# Mutating a nanobody against Ycf54

The target was Ycf54, with the sequence: MKRYYFLIATTDFLFFQEPIEEILRERMRHYLSIEKSLDFCLTTNLDFLDTPSLKQIKENIVTPSAAVVSLNPKFIDWLKLRVRYGITGSFTSLSFQQQNSILLVS

The starting nanobody, numbered sequentially rather than by an antibody scheme, was: EVQLQESGGGLVQAGGSLRLSCAASGSVSSILYGGWYRQAPGKQREVVAVIFRSGRTFYVDSVKGRFTISRDNAKNTVYLQMNSLKPEDTAVYYCNVLVSGPGGRNEWGKGTLVTVSS

Folding the sequences together gives this model.
């Protein structure tokens, strides 16, 4: 079981704002340069909010939304500070990696 | 509901080329980003290439200069041109696209086998 950290924002913000794409590409390039497996993804699948601890967040999502999800809490914290937007949190899962293969575990 | 169909895999000799296609159908307004991933027997699925909404791309180092990802927005299709194939490229290749529209989510294809013989 692993703990995942997320930032949720509108689909428009996450996909149509060029700085987000560049941040994610540079993060992927950085991980390759240090031979580290990728540990984040960008997804519109928010089923991880279907837990009791995250029910309040799920109920407050009223627009099409997406998430950056990562095993690295410092990346999510940094991302939140950089974009000054979105809802952050965490969850545990046994199955999330199998459903979202962009996340790699070393 | 969205469905993905990969095609273009097969058996090829080392040094050969293949072009994979991943067509999204169903309730698709657009592809927000797309990628190709591969899984060799007994290994975890790994990223091969990603193309973002802007058209900018990312490649794993082992395929740079040999593989090219592209997209056709009118056909809602993502392509992977694979040149100078090596036996190490043998794997099941999966596309994953993030789509907009009703029920938008990351969708995975069923996979297409690429076998590169020495």
């Amino acid at each position: 079981m692993k703990r995942y950290y997320f930032l949720i924002a509108t689909t428009d913000f996450l996909f149509f704002q060029e700085p987000i794409e560049e941040i994610l590409r540079e993060r992927m390039r950085h991980y390759l340069s240090i031979e580290k497996s990728l540990d984040f993804c960008l997804t519109t699948n928010l089923d991880f909010l279907d837990t009791p601890s995250l029910k309040q967040i799920k109920e407050n999502i009223v627009t099409p939304s997406a998430a950056v999800v990562s095993l690295n809490p410092k990346f999510i914290d940094w991302l939140k500070l950089r974009v000054r937007y979105g809802i952050t949190g965490s969850f545990t899962s046994l199955s999330f990696q199998q459903q979202n293969s962009i996340l790699l575990v070393s | 509901e969205v469905q993905l169909q990969e095609s273009g895999g097969g058996l090829v000799q080392a040094g050969g080329s293949l072009r994979l296609s991943c067509a999204a159908s169903g309730s698709v307004s657009s592809i927000l980003y797309g990628g190709w991933y591969r899984q060799a027997p007994g290994k975890q699925r790994e990223v091969v290439a990603v193309i973002f909404r802007s058209g900018r791309t990312f490649y794993v180092d082992s395929v740079k200069g040999r593989f090219t990802i592209s997209r056709d927005n009118a056909k809602n299709t993502v392509y992977l041109q694979m040149n100078s194939l090596k036996p190490e490229d043998t794997a099941v290749y999966y596309c994953n696209v993030l789509v907009s529209g009703p029920g938008g989510r990351n969708e995975w294809g069923k996979g297409t086998l690429v076998t590169v013989s020495s």

All structures and binding effects described here were computed, and none was measured.

## 1. Tyr33 to Ser and Asn106 to Asp

The binder's Tyr33, in CDR1, lay against target Phe15 and Leu42, while Asn106, in CDR3, hydrogen-bonded to target Thr43. The calculation strongly disfavored this mutant relative to the starting design, which remained the running best. No reliable pose emerged. Either the lost ring or the added negative charge could have been responsible.

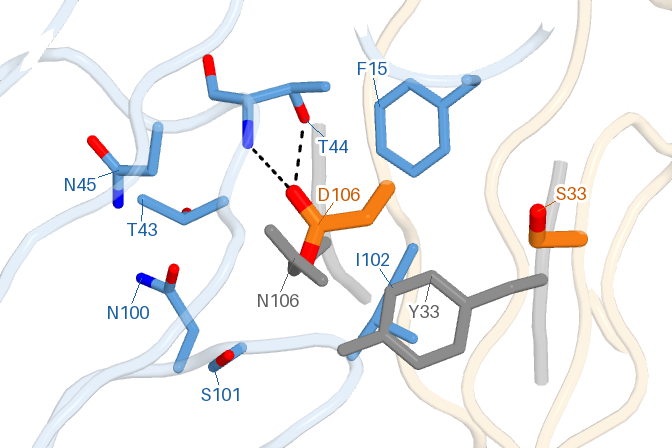
Asn106 to Asp and Tyr33 to Ser, with old side chains gray, new ones orange, and target residues, including Phe15 and Thr43, blue. The close-ups each come from a single predicted structure, whose polar contacts are dashed; the text follows the consensus of the predictions, so the two can differ.

## 2. Arg56 to Lys and Gly104 to Thr

In the binder's CDR2, Arg56 rested against target Arg25, bringing like charges together. In CDR3, the Gly104 backbone hydrogen-bonded to target Thr44. This mutant was favored by the calculation and became the running best.

The pose shifted. Lys56 stayed beside Arg25 but added a salt bridge to target Glu18, and Thr104 exchanged the backbone bond for contact with target Phe15. Binder Arg53 gained a hydrogen bond to the backbone of target Phe16, although some packing elsewhere was lost. The charge pairing and the extra cover for Phe15 may both have helped, but neither was tested alone.

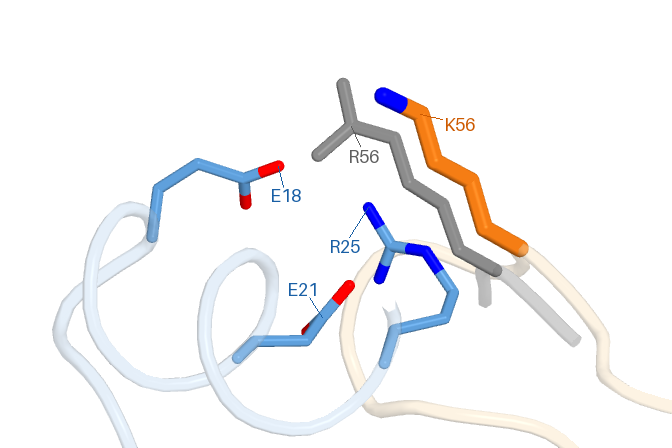
Arg56 to Lys beside target Glu18, Glu21 and Arg25.

## 3. Leu32 to Arg and Ser54 to Ala

Binder Leu32, in CDR1, touched target Phe16, and Ser54, in CDR2, hydrogen-bonded to target Glu21 through both backbone and side chain. The pair was heavily disfavored, and the binder could not be placed with confidence. Alanine lacks the hydroxyl that engaged Glu21, and arginine brings charge to a nonpolar contact, so either could have hurt.

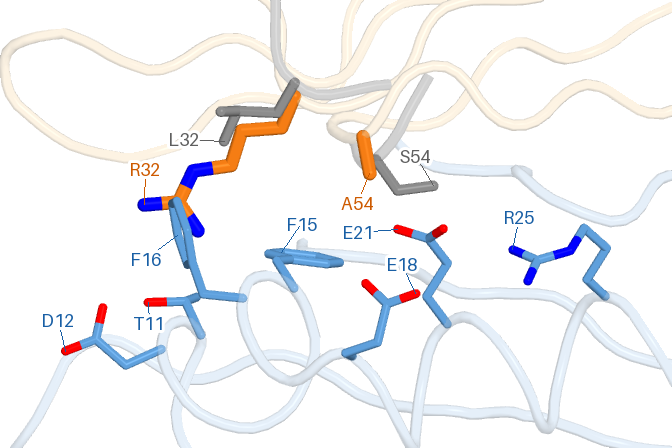
Leu32 to Arg and Ser54 to Ala, overlaid on the earlier pose near target Phe16 and Glu21.

## 4. Phe52 to Val and Asn106 to Gly

The binder's Phe52, in CDR2, lay across target Glu21 and Arg25. Asn106 now touched target Val105 and hydrogen-bonded to the backbone there and at target Ser106. The calculation disfavored the mutant by a wide margin and gave no dependable pose. Both side chains shrank, plausibly removing support from separate parts of the interface.

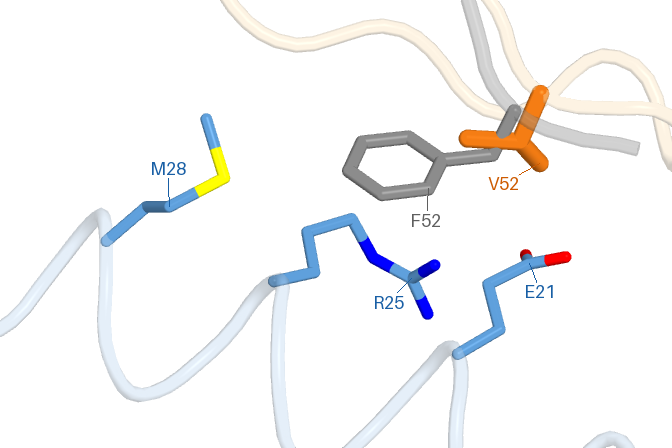
Phe52 to Val, overlaid on the earlier pose with target Glu21, Arg25 and Met28.

## 5. Ser54 to Thr and Lys56 to Leu

Binder Ser54 bonded to target Glu21, while Lys56 paired with target Glu18 and leaned on Arg25. This mutant was strongly disfavored, with no trustworthy pose. Threonine keeps a hydroxyl, but its extra methyl group may have disturbed the bonding geometry. Leucine, for its part, cannot form a salt bridge.

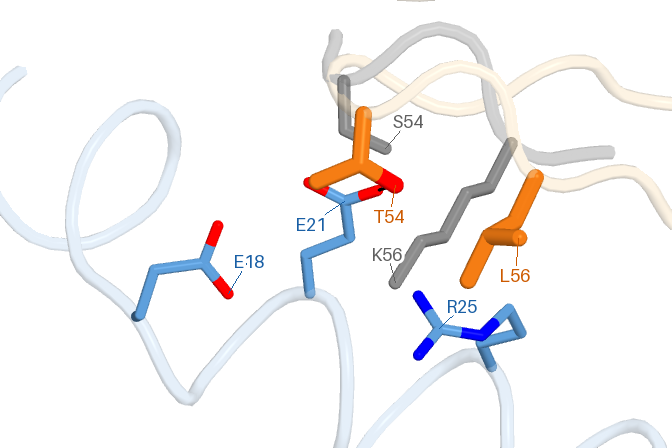
Ser54 to Thr and Lys56 to Leu near target Glu18, Glu21 and Arg25.

## 6. Tyr33 to Gln and Leu98 to Asn

Binder Tyr33 and the CDR3 residue Leu98 both contacted target Phe15. The calculation sharply disfavored their replacement and left the binder's placement uncertain. Polar amides are probably poor partners for that phenyl ring, since burying them costs hydrogen bonds to water.

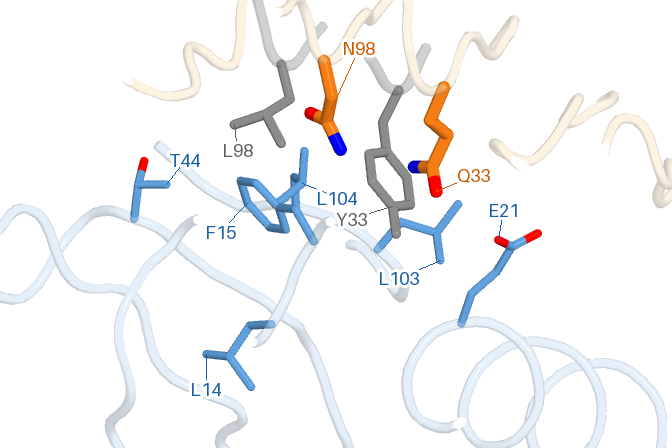
Tyr33 to Gln and Leu98 to Asn near target Leu14, Phe15 and Leu104.

## 7. Tyr33 to Ala and Leu98 to Ile

The same binder neighbors of target Phe15 were changed here to nonpolar residues. The mutant was neither favored nor disfavored, and the running best was kept. Ala33 made no steady contact, whereas Ile98 touched target Phe15 and Ile102. The tyrosine ring was thus dispensable in this setting, and comparison with mutant 6 suggests that nonpolar character near Phe15 mattered more.

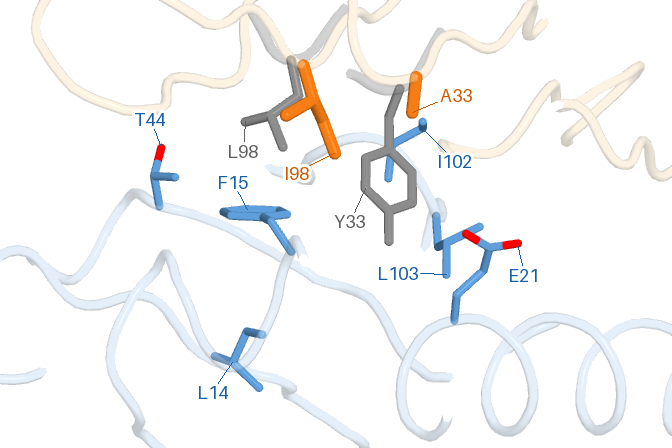
Leu98 to Ile and Tyr33 to Ala near target Phe15 and Ile102.

## 8. Ser54 to Leu

This mutation changed only binder Ser54, the hydrogen-bonding partner of target Glu21. It was disfavored by the calculation. Leu54 reached target Glu18, but both bonds to Glu21 disappeared. Nonpolar packing apparently could not substitute for a small donor fitted to a carboxylate.

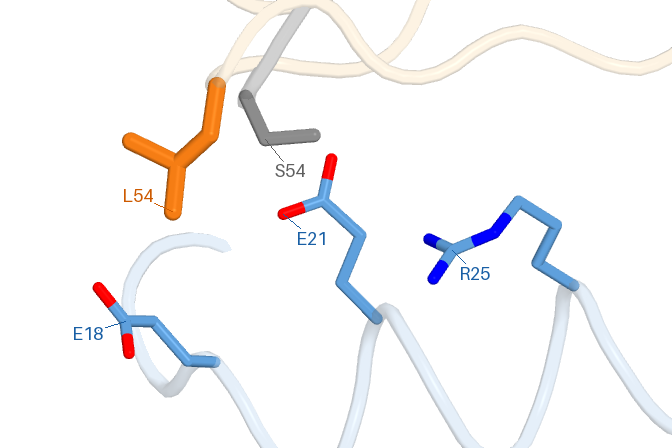
Ser54 to Leu with target Glu18, Glu21 and Arg25.

## 9. Phe58 to Tyr

Binder Phe58, in CDR2, sat against the target's helical residues Met28, Arg29 and Leu32. The calculation had no real preference between the two rings, so phenylalanine stayed. Tyr58 touched the same residues, and its hydroxyl seemed to add nothing.

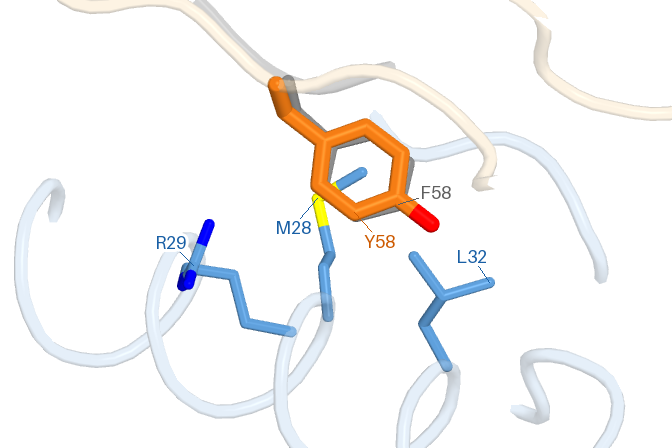
Phe58 to Tyr beside target Met28, Arg29 and Leu32.

## 10. Phe58 to Gly

Here the binder side chain covering target Met28, Arg29 and Leu32 was removed altogether. The result was strongly disfavored, and no credible pose was found. Glycine probably left the helix surface uncovered and may also have made the binder's backbone too flexible.

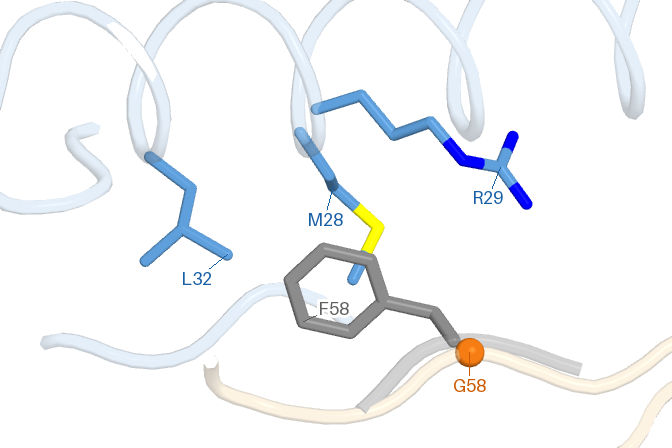
Phe58 to Gly, overlaid on the earlier pose with target Met28, Arg29 and Leu32.

## 11. Phe52 to Leu and Leu98 to Arg

Binder Phe52 contacted target Glu21 and Arg25, and Leu98 contacted target Phe15. The calculation heavily disfavored this combination and could not settle on a pose. Leucine lacks the flat aromatic face that suits an arginine neighbor, while Arg98 would put a charge beside Phe15. Their separate costs could not be distinguished.

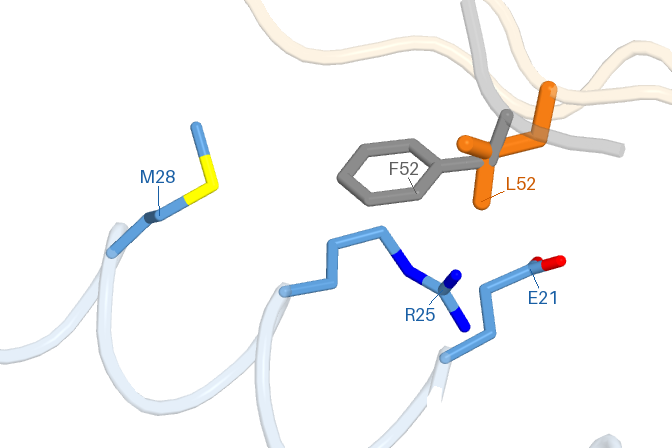
Phe52 to Leu, overlaid on the earlier pose with target Glu21, Arg25 and Met28.

## 12. Phe58 to Val

The binder's ring against target Met28, Arg29 and Leu32 was replaced by a short, branched side chain. The calculation strongly favored this mutant, making it the running best.

Val58 touched target Arg25, Met28 and Arg29. Nearby, the binder's framework Val47 gained contact with target Leu32, and its Val50 with target Met28. A likely explanation is that valine let neighboring residues settle against the helix while still supplying nonpolar surface, which glycine could not.

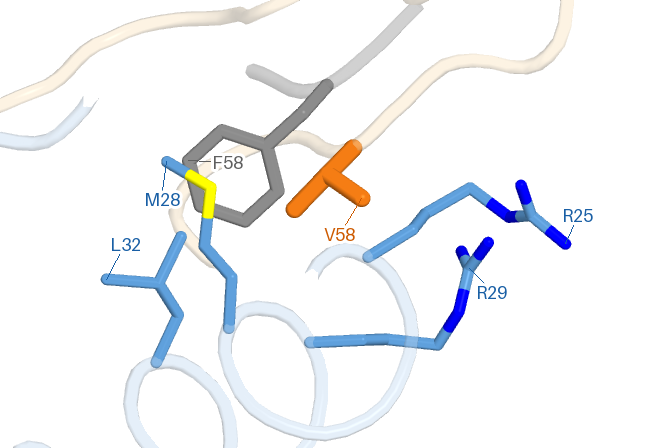
Phe58 to Val with target Arg25, Met28, Arg29 and Leu32.

## 13. Val50 to Pro and Val58 to Phe

Both of these CDR2 valines touched target Met28, and Val58 also met target Arg25 and Arg29. The mutant was disfavored by a large margin. Phe58 resumed its former contacts, Pro50 touched target Leu103 instead of Met28, and binder Thr57 lost a backbone hydrogen bond to Arg29. Undoing the previous gain might explain much of this, though proline may also have distorted the strand.

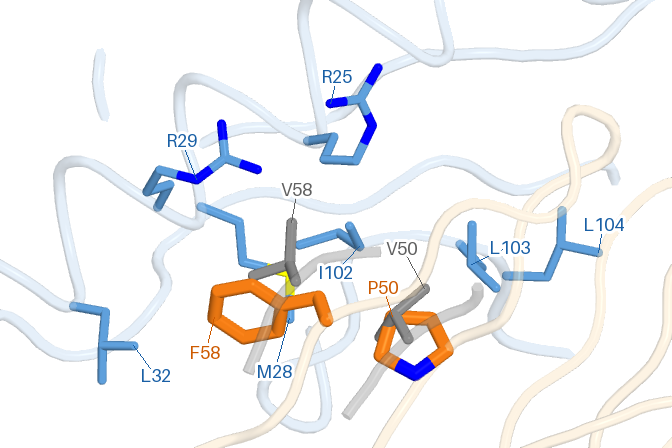
Val58 to Phe and Val50 to Pro near target Met28, Arg29, Leu32 and Leu103.

## 14. Tyr33 to Leu and Lys56 to Ile

Binder Tyr33 now only grazed target Leu14, Phe15 and Glu21, and Lys56 lay against target Arg25 without its earlier salt bridge. The calculation disfavored the pair. Leu33 touched target Leu103, and Ile56 kept the Arg25 contact, but binder Arg53 lost its hydrogen bonds to target Phe16 and Glu21, and binder Thr104 left Phe15. These indirect losses may have outweighed any relief of charge repulsion.

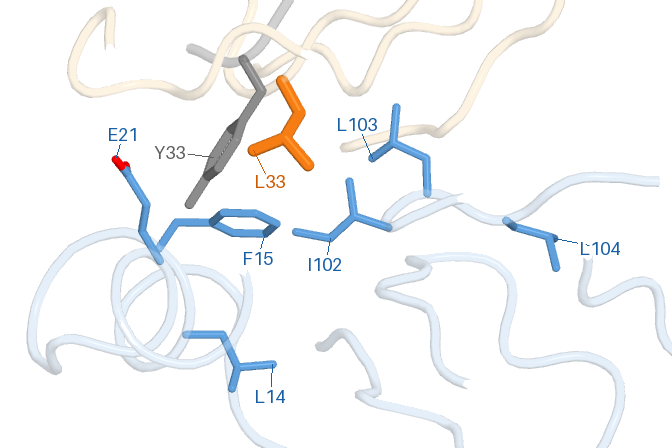
Tyr33 to Leu near target Leu14, Phe15, Glu21 and Leu103.

## 15. Gly34 to Ala and Asn106 to Ile

Binder Gly34, in CDR1, had no steady target contact, and Asn106 by now merely brushed target Leu104. Favored by the calculation, this mutant became the running best.

Ile106 nestled against target Thr43, Thr44, Leu104, Val105 and Ser106, and binder Tyr33 gained packing against target Glu21. Isoleucine plausibly filled a partly nonpolar space beside the target's C-terminal tail. Ala34 still made no steady contact, but an effect on the binder's own shape could not be excluded.

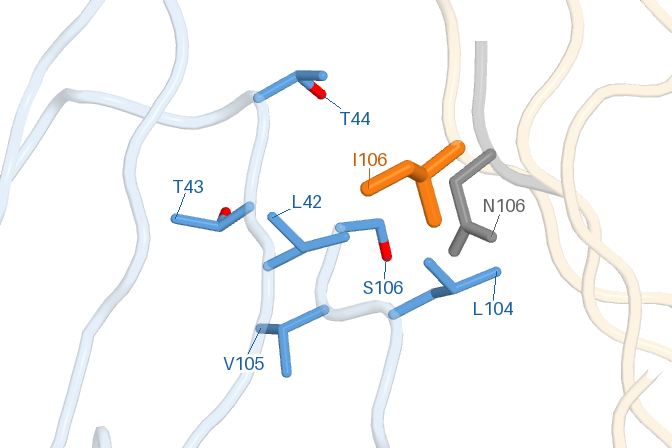
Asn106 to Ile among target Thr43, Thr44, Leu104, Val105 and Ser106.

## 16. Ser54 to Gly and Leu98 to Arg

Binder Ser54 still bonded to target Glu21, and Leu98 lay against target Phe15 and Leu104. The calculation strongly disfavored the mutant, yielding no reliable complex. Losing the hydroxyl and forcing a charge into a hydrophobic patch were both plausible causes.

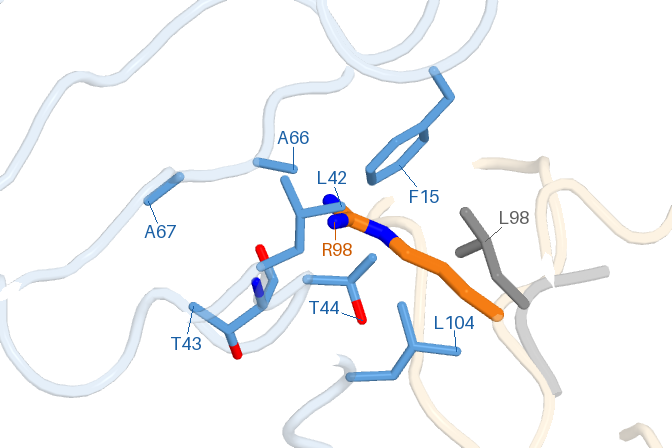
Leu98 to Arg, overlaid on the earlier pose near target Phe15, Leu42 and Leu104.

## 17. Lys56 to Ser

Binder Lys56 rested against the similarly charged target Arg25. Serine was about equally favored, and the running best kept lysine. Ser56 still touched Arg25, without the repulsion, while binder Tyr33 lost its packing against target Glu21. By this stage, position 56 seemed to need neither length nor positive charge.

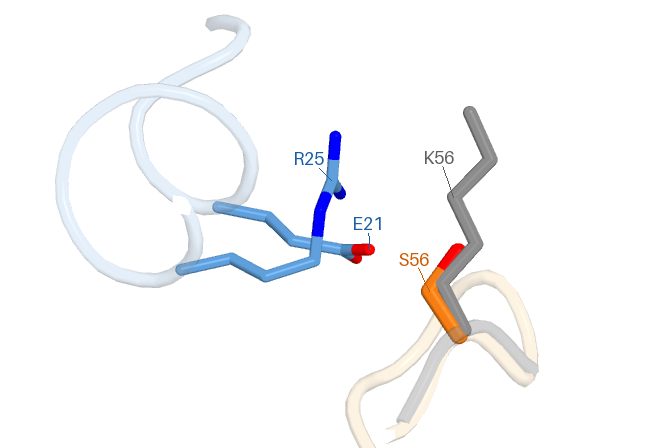
Lys56 to Ser beside target Glu21 and Arg25.

## 18. Ser54 to Asp and Val58 to Ala

Binder Ser54 engaged target Glu21, and Val58 now contacted target Arg29 and Leu32. This mutant was heavily disfavored. In a shifted pose, Asp54 left Glu21 and formed salt bridges with target Arg25 and Arg29, but also approached the negative target Glu26. Ala58 retained only the Leu32 contact. The new salt bridges apparently did not make up for the lost hydrogen bonds, the repulsion and the smaller side chain at 58.

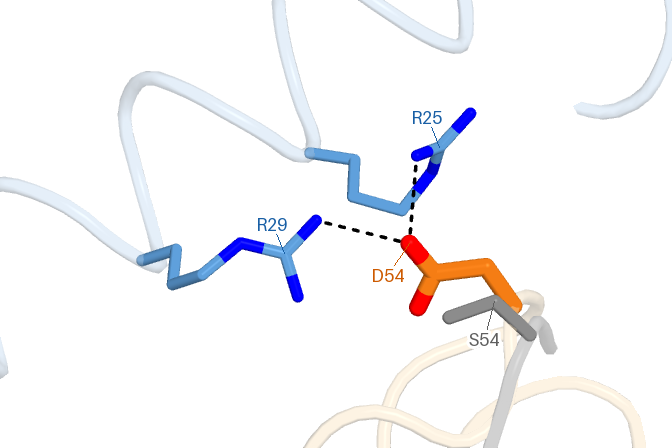
Ser54 to Asp near target Arg25 and Arg29, with the old binder overlaid on the new pose.

## 19. Tyr33 to His and Phe52 to Tyr

Binder Tyr33 touched target Glu21, Leu42 and Leu104, while Phe52 touched target Glu21, Arg25 and Leu103. The calculation sharply disfavored the mutant. His33 contacted only target Ile102, Tyr52 kept only Glu21, and binder Arg53 lost its backbone bond to Glu21. More polar rings may have fitted poorly beside the target's leucines, though neither mutation was isolated.

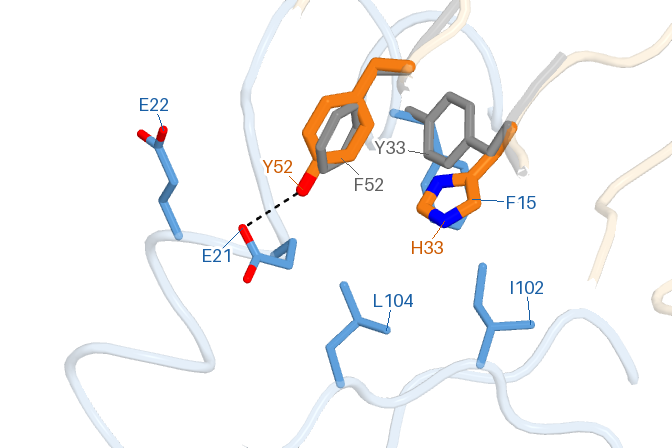
Phe52 to Tyr and Tyr33 to His near target Glu21, Ile102 and Leu104, with the old binder overlaid on the new pose.

## The final design and what the predictions favor

Mutant 15 was the overall best, strongly favored over the start and modelled with a confident interface. It carried Gly34 to Ala, Arg56 to Lys, Phe58 to Val, Gly104 to Thr and Asn106 to Ile.

Its sequence was: EVQLQESGGGLVQAGGSLRLSCAASGSVSSILYAGWYRQAPGKQREVVAVIFRSGKTVYVDSVKGRFTISRDNAKNTVYLQMNSLKPEDTAVYYCNVLVSGPGTRIEWGKGTLVTVSS

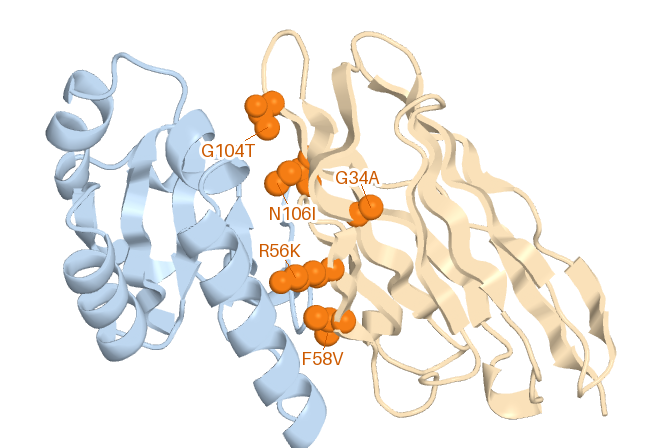
The final complex, with the target pale blue, the binder pale orange, and side chains that differ from the start as orange spheres.

Along the target helix from Glu21 to Leu32, the predictions favored a closely fitted CDR2. Serine at binder position 54 hydrogen-bonded to Glu21, supported by the Arg53 backbone, and phenylalanine at 52 covered Glu21 and Arg25. Position 58 did best with compact, nonpolar valine, the only gain traced to a single mutation. Position 56 accepted either lysine or serine.

Around target Phe15 and the C-terminal tail, the predictions favored aliphatic CDR3 side chains: leucine or isoleucine at 98, and isoleucine at 106, which arrived together with Ala34. Binder Thr104, which arrived with Lys56, also covered Phe15.

The predictions argued against leucine at 54 and against either glycine or a bulky ring at 58. Every other replacement of Ser54, every replacement of Phe52, and every polar or charged residue at 98 was also disfavored, so these are best avoided, although that evidence came only from paired mutations.